A binder for this site on a DUF3168 domain-containing protein has a mixed chemical problem to solve. Helices lie beside strands, and aromatic and aliphatic side chains sit among acidic ones. Greasy surfaces generally benefit from being covered, while charged and polar groups give up their water reluctantly unless a partner replaces it.

Target sequence: MMALKAIDQQIFDWIYTVADGLGFDVYDFLPQYEVAYPFVVIGEVQVVPRQVKHRTLGTLHVRLDLWAEQESRRQISDMTEDLMEQLSGWAELDSRWVKMAISNSTKRLLSDTSTDKPLWHGVLDLEFNIH

The binder is a nanobody, and it starts from this sequence: QWQLVESGGGLVQAGGSLRLSCTASGFTVSEVNMGWYRQTAGNEREWVAFILPSGLKIYADSVKGRFTISRDNAKNTVYLQMNSLKPEDTAVYYCAAREAGLGRGGGRNAYWGQGTPVTVSS

Folding the sequences together gives this model.
């Protein structure tokens, strides 16, 4: 029997599972070696609690960085949309319900030439409400 | 090698309940991502619910509060308890399993069962 995990670890597990299922290689830090594209880095998970009498409410903030080869712009755009869609449902984390705040979440798709190889760089800033 | 067999579909009146079962062979249901999808005529498959190895459960907006996913590891079986059924829930329901793993591309593809039809009459 697995012990219950903290809410920050549980949201990481959710995002990992969705991204992996969509075909991303998934990392928790930018790889220091050559890796296959596309991939996603799950960044800082920030829990911003708001304590009320007998329960904890608040928000979760997660940054994702996605990387794809130059010729794969449509692919990364489509996969990013699918990732946001699959994360838009309800999740039961740490015995609480969590739901993406779509209007407070953003995505940007940028061209990146910081390496020798031109890449597409997706940035997702996701906010989830704890209910 | 990986096989999924759904059962429990049928005809039910609106407001009724059904429990779908998905029995796996070739792998352990608690070690992979398990889920349910459904497909209505003329539409793409839509996801309904997932249960992850950790036991974390995820639901689509359209079913949250009415459907419950669960897992019986001893029987290597995943269930979808569907309550308060509506005609809009009429679909073929598919069980799906996805391998978990580092750096593995799999896209949206998963191992699928044959599907079990559910019809909700008004």
């Amino acid at each position: 029997m697995m012990a219950l995990k903290a809410i920050d670890q549980q949201i990481f597990d959710w995002i990992y599972t969705v991204a992996d299922g969509l075909g991303f290689d998934v990392y928790d830090f930018l790889p220091q070696y050559e890796v296959a594209y596309p991939f996603v880095v799950i960044g800082e998970v920030q829990v911003v609690p708001r304590q009320v009498k007998h329960r904890t409410l608040g928000t979760l903030h997660v940054r994702l960085d996605l990387w794809a080869e130059q010729e794969s712009r449509r692919q990364i755009s489509d996969m990013t949309e699918d990732l946001m869609e699959q994360l838009s449902g309800w999740a039961e984390l740490d015995s609480r319900w969590v739901k993406m705040a779509i209007s407070n979440s953003t995505k940007r798709l940028l061209s990146d030439t910081s390496t020798d190889k031109p890449l597409w760089h997706g940035v997702l800033d996701l906010e989830f409400n704890i209910h | 090698q990986w096989q999924l067999v759904e059962s429990g579909g049928g005809l039910v009146q609106a407001g009724g309940s059904l429990r779908l079962s998905c029995t796996a062979s070739g792998f352990t249901v608690s070690e992979v991502n398990m889920g349910w999808y459904r497909q209505t005529a003329g539409n793409e498959r839509e996801w309904v619910a997932f249960i992850l190895p950790s036991g974390l459960k995820i639901y689509a907006d359209s079913v949250k509060g009415r459907f419950t996913i669960s897992r019986d590891n001893a029987k290597n079986t995943v269930y979808l308890q569907m309550n308060s059924l509506k005609p809009e829930d009429t679909a073929v329901y598919y069980c799906a399993a996805r391998e978990a793993g580092l750096g593995r591309g799999g896209g949206r593809n998963a191992y699928w069962g044959q599907g079990t039809p559910v019809t909700v009459s008004s």

Every effect here comes from comparing predicted interfaces, so structures and outcomes alike are computed rather than measured. Each candidate adds mutations to the working design, meaning the best binder so far, and is compared with it. Residues belong to the binder unless identified as the target's, and CDR1, CDR2 and CDR3 are its recognition loops.

## Candidate 1: G106->N

G106 lies in CDR3. The starting design has no reliable placement on the target, so this glycine's contacts are unknown.

Under G106->N, interaction with the target is predicted to be favoured, and this becomes the working design. The binder now settles into a pose, yet N106 makes no lasting contact. The benefit may be indirect, since replacing glycine restricts the shapes a loop can adopt.

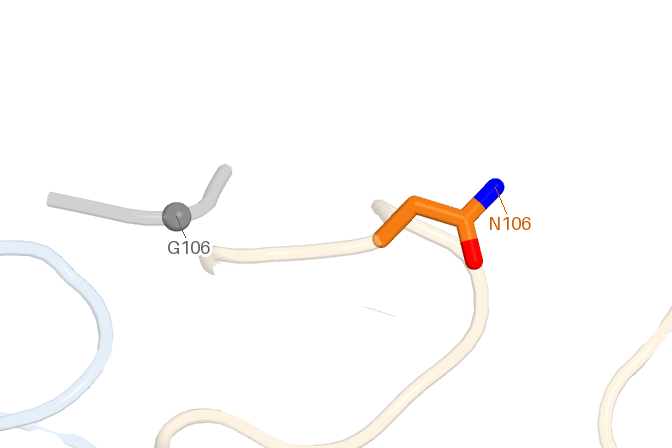
G106->N, with the old residue in grey and the new in orange; target residues, blue in close-ups, are too distant to appear here. In every panel, a dashed line is a polar contact in that particular model; the description keeps to bonds found in a majority of the models.

## Candidate 2: S54->N, A100->G, R108->K

In CDR3, A100 grazes target D20 and G21. Neither S54 in CDR2 nor R108 in CDR3 has a steady partner.

Carrying these mutations, the binder is predicted to bind far worse than the working design. It has no dependable pose, and the loss cannot be assigned to any one change.

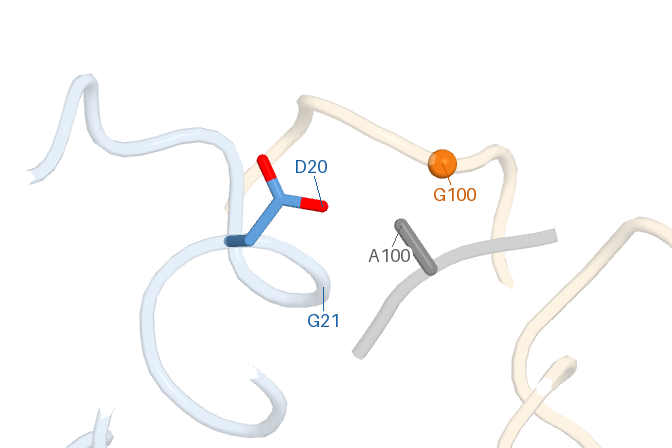
A100->G beside target D20 and G21.

## Candidate 3: L52->T, I58->L, R108->K

In CDR2, L52 brushes target T17, while I58 rests against target W14 and A91. R108 has no regular contact.

With these mutations, modelled binding weakens sharply, and no clear pose remains. Disturbed hydrophobic packing in CDR2 is a plausible cause, though the changes are not separated here.

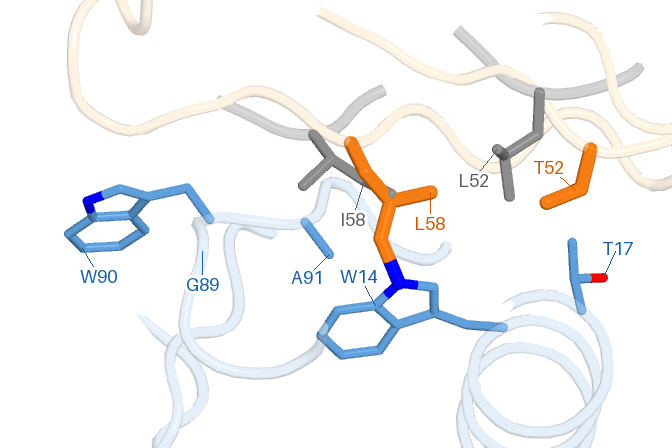
I58->L and L52->T with target W14, T17 and A91 among their neighbours.

## Candidate 4: N33->R, R104->K, R108->K

N33 in CDR1 lightly touches target T17. R104 in CDR3 lies against target E85 and forms a salt bridge with it, while R108 has no partner.

Interaction is predicted to be strongly disfavoured for this variant, whose placement is uncertain. Arginine may crowd position 33, or the shorter lysine at 104 may serve the loop less well despite keeping the charge.

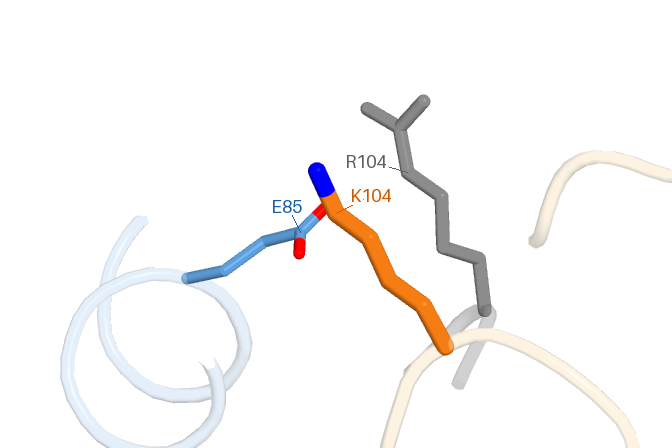
R104->K near target E85.

## Candidate 5: L102->I

L102 in CDR3 sits against target V18, and its backbone hydrogen-bonds to target Q86.

Carrying L102->I, the binder is expected to bind worse than the working design, and its pose becomes unreliable. Isoleucine branches closer to the backbone than leucine does, which may not suit the loop in this sequence context.

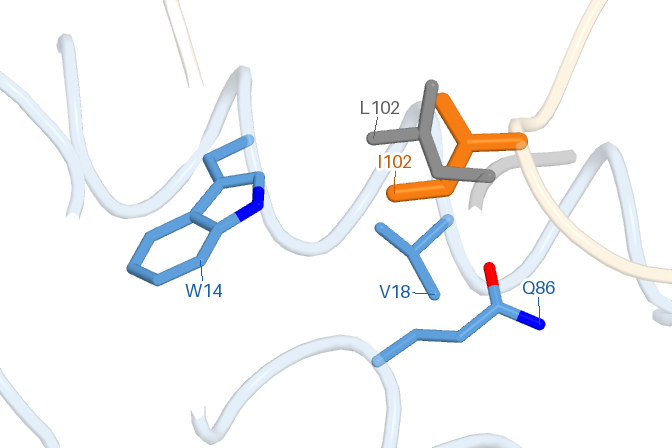
L102->I with target W14, V18 and Q86.

## Candidate 6: R98->F, A100->G, L102->I

All three positions are in CDR3. R98 has no steady contact, A100 skims target D20 and G21, and L102 engages target V18 and Q86.

With this trio, predicted binding improves greatly, and all three mutations enter the working design. The contacts do not explain it. F98 and I102 have no stable partners, G100 only grazes target D20, and L56 and I58 lose their packing against target L93 and A91, respectively.

The loop may instead adopt a more favourable shape. L102->I is harmful alone but belongs to a successful combination here, so a mutation is worth judging alongside its neighbours.

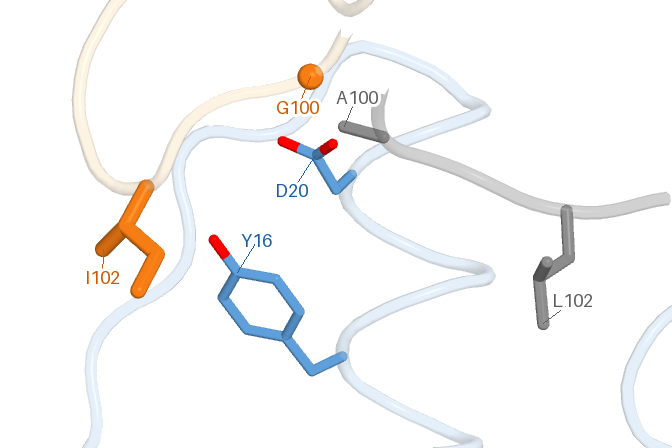
L102->I and A100->G near target Y16 and D20.

## Candidate 7: G55->S, G103->R, R104->K

In the new working design, G55 in CDR2 and G103 and R104 in CDR3 all lack persistent target contacts.

Under these mutations, interaction is predicted to be heavily disfavoured. Even so, R103 hydrogen-bonds to the backbone of target E85 and Q86 and leans on the latter. K104 meets target L22 and L56 regains target L93, while S55 stays unengaged. Added contacts can evidently come with a larger cost, perhaps loop strain from replacing the glycines.

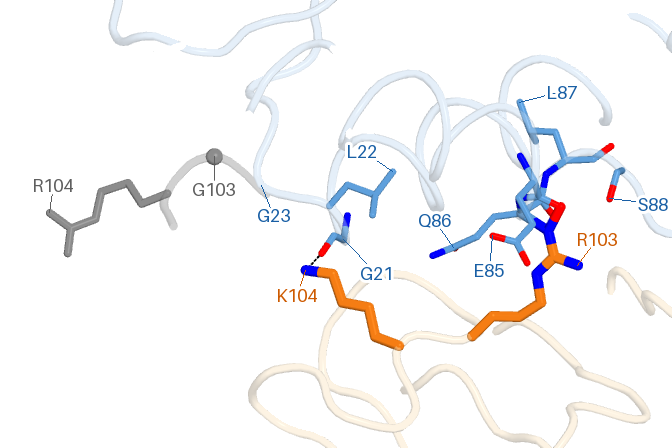
G103->R and R104->K amid target residues including L22, E85 and Q86.

## Candidate 8: L56->K

L56 in CDR2 nestles against target Q10 and W14.

Carrying L56->K, the binder is predicted to bind far more weakly than the working design, with no trustworthy pose. Lysine probably brings a charge into a spot better suited to a branched, nonpolar side chain.

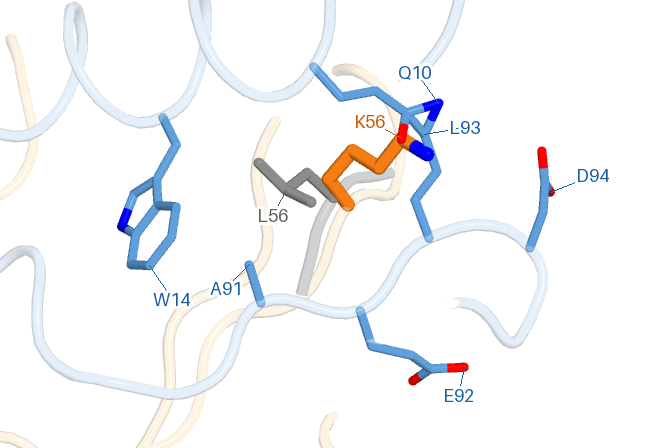
L56->K near target Q10, W14 and L93.

## Candidate 9: K57->W, G103->S, G105->H

K57 in CDR2 makes a backbone-to-backbone hydrogen bond with target E92. The CDR3 glycines have no consistent contacts.

With these changes, computed binding weakens greatly, and the pose is unresolved. Tryptophan could in principle keep a backbone bond, so its bulk or a reshaped CDR3 may be responsible.

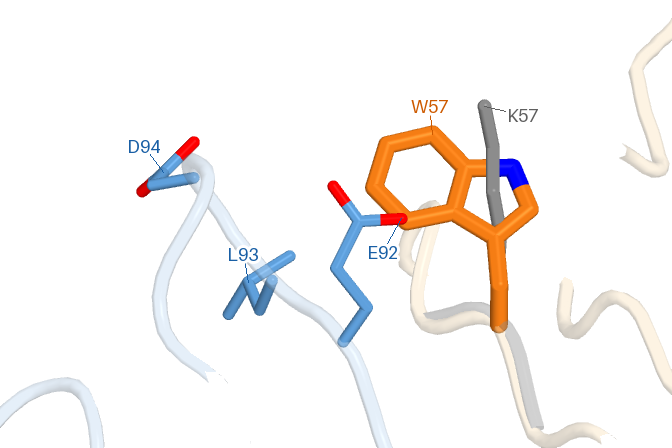
K57->W alongside target E92, L93 and D94.

## Candidate 10: L52->A, K57->T, I102->F

L52 lightly touches target D13, W14 and T17, and K57 pairs with the backbone of target E92. I102 has no steady partner.

The prediction strongly disfavours this variant's interaction and offers no firm placement. Trimming L52 could leave a gap, but either of the other mutations could matter as much.

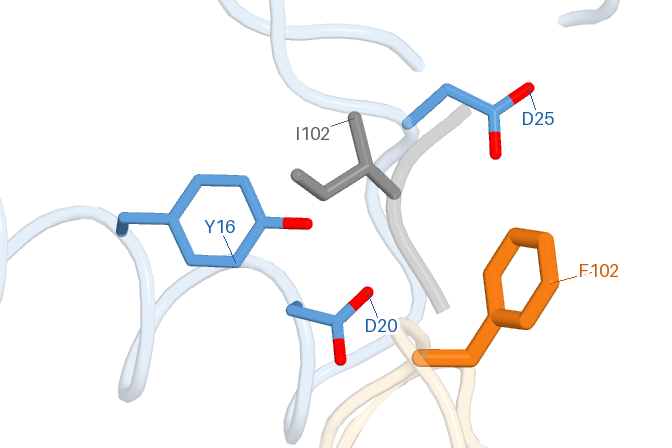
I102->F with target Y16, D20 and D25.

## Candidate 11: G100->Y, N106->Q, G107->R

Of these CDR3 residues, only G100 reaches the target, brushing its D20.

Carrying all three mutations, the binder is expected to bind far worse than the working design. No reliable pose emerges. Swapping glycines for large residues may block turns that the loop needs to make.

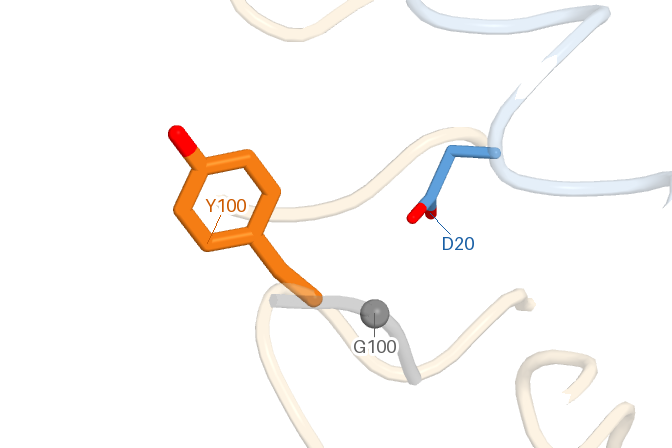
G100->Y beside target D20.

## Candidate 12: N106->F

N106 still makes no lasting contact with the target.

With N106->F, predicted binding holds about steady, and the working design keeps asparagine. F106 just grazes target G21, and L56 picks up target L93. Such different side chains performing alike fits the idea that the earlier gain here comes from replacing glycine.

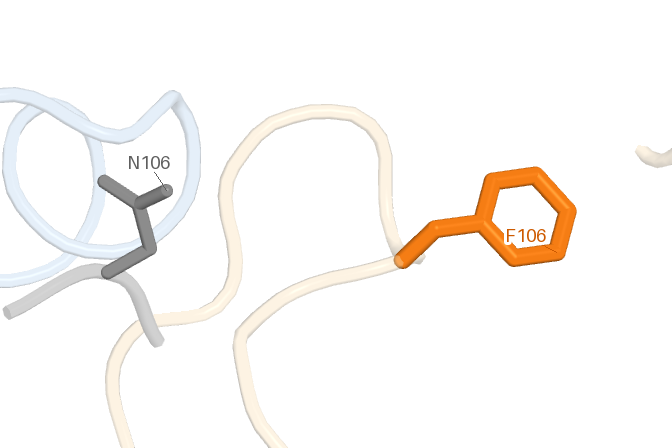
N106->F, with no target residue near enough to be drawn.

## Candidate 13: I58->L

I58 presses against target W14.

Under I58->L alone, interaction is predicted to be strongly disfavoured, and the binder loses its defined pose. The two residues match in size and are both greasy, so the shape presented to the target's tryptophan probably matters.

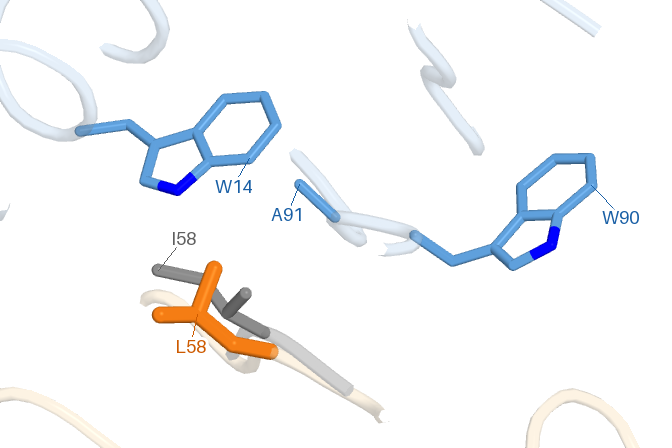
I58->L facing target W14, W90 and A91.

## Candidate 14: I102->P

I102 sits in CDR3 without a regular target partner.

Carrying I102->P, the binder is predicted to bind worse than the working design. P102 does rest on target Q86, and L56 reaches target L93. Proline constrains the backbone and removes its amide hydrogen, which may cost more than this packing returns.

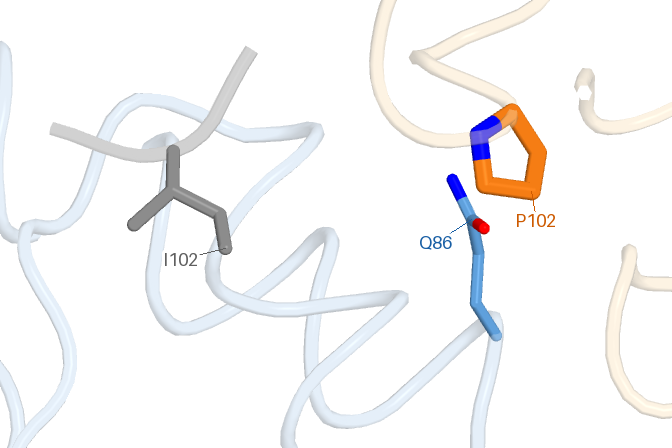
I102->P next to target Q86.

## Candidate 15: I58->A

This mutation cuts I58, which lies against target W14, down to a methyl side chain.

With I58->A, modelled binding weakens sharply. The binder shifts, placing A58 against target W14 and A91, F50 against target T17 and V18, and F98 against target G21. It seems to move to fill the vacated space, at the price of a poorer overall fit.

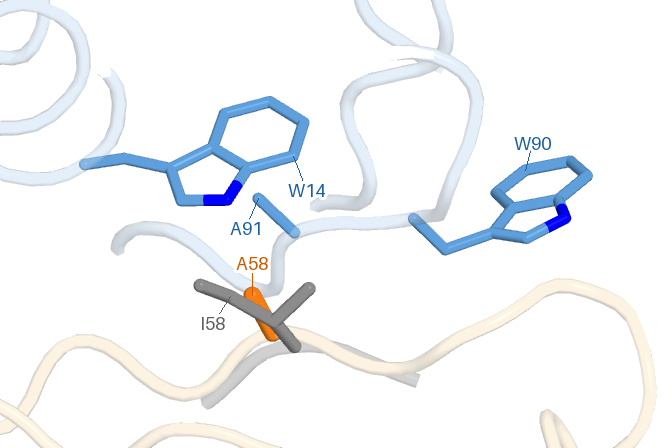
I58->A with target W14, W90 and A91.

## Candidate 16: K57->T, I58->G, I102->L

K57 bonds to the backbone of target E92, I58 contacts target W14, and I102 is unengaged.

Interaction is predicted to be heavily disfavoured under this combination, with no settled pose. Losing the side chain at 58 is a likely contributor, given the alanine result, although it is not isolated here.

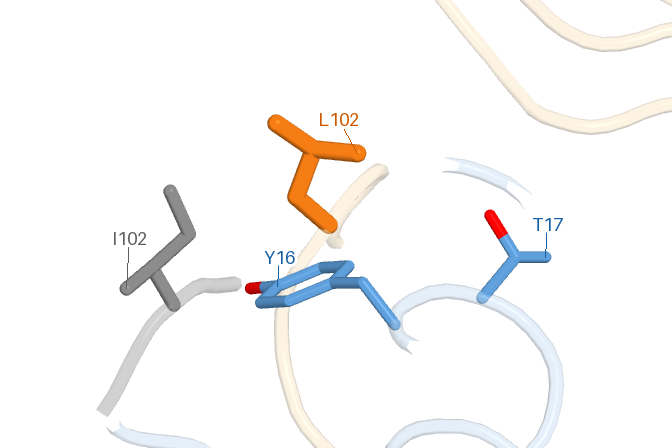
I102->L near target Y16 and T17.

## Candidate 17: I58->F, G103->N, G105->K

I58 leans on target W14, while G103 and G105 have no steady contacts.

Carrying these mutations, the binder is predicted to bind better than the working design, and all three are kept. F58 covers target W14 and A91. N103 hydrogen-bonds to target Q86 and to the backbone of target G21. K105 forms salt bridges with target D82 and E85, lying against the latter.

Elsewhere, R104 gains hydrogen bonds with target E85 and Q86, and L56 trades target W14 for L93. An aromatic ring plausibly suits the tryptophan, as a positive charge suits the acidic helix, but no single mutation can take the credit.

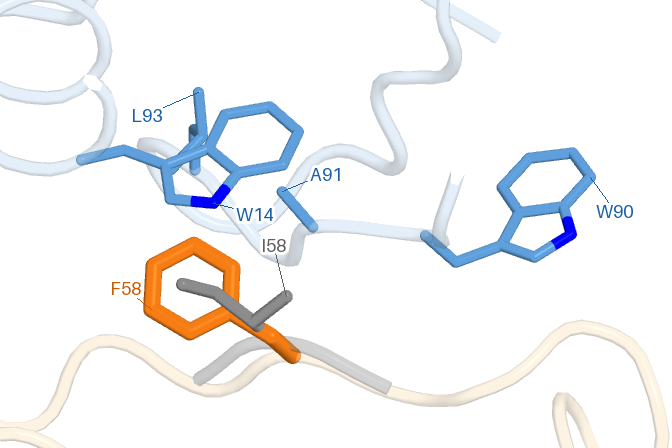
I58->F among target W14, W90, A91 and L93.

## The resulting design

Candidate 17 is the best overall, combining I58->F, R98->F, A100->G, L102->I, G103->N, G105->K and G106->N. It is predicted to bind far better than the start, with moderate confidence in the modelled interface.

Its sequence is: QWQLVESGGGLVQAGGSLRLSCTASGFTVSEVNMGWYRQTAGNEREWVAFILPSGLKFYADSVKGRFTISRDNAKNTVYLQMNSLKPEDTAVYYCAAFEGGINRKNGRNAYWGQGTPVTVSS

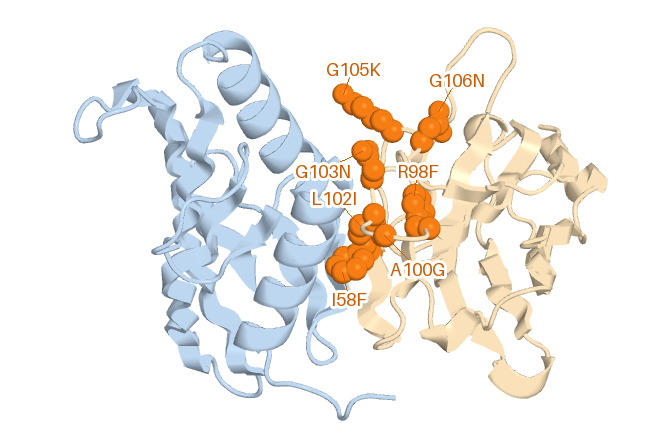
The final complex, with the target in pale blue, the binder in pale orange and side chains that differ from the start as orange spheres.

## What this target wants

The predictions favour a hydrophobic CDR2 surface, with L52 on target T17, L56 on target Q10 and L93, and F58 on target W14 and A91. Position 58 appears to need both bulk and a suitable shape, supplied by isoleucine or, in the final combination, phenylalanine.

Alongside, K57 and Y59 pair backbone to backbone with target E92 and W90. Y59 and framework K64 cover target W97, framework D61 forms a salt bridge with target K99, and N33 hydrogen-bonds to target T17.

In CDR3, the favoured arrangement has glycines at 100 and 101, followed by a nonpolar I102 that now lies against target T17 and V18. Polar N103 and basic R104 and K105 then meet the region around target D82, E85 and Q86.

The clearest things to avoid, as judged by single mutations, are lysine at 56, leucine or alanine at 58, proline at 102 and glycine at 106. The predictions also favour treating CDR3 as a unit, because its residues can matter without touching the target, and new contacts do not guarantee a gain.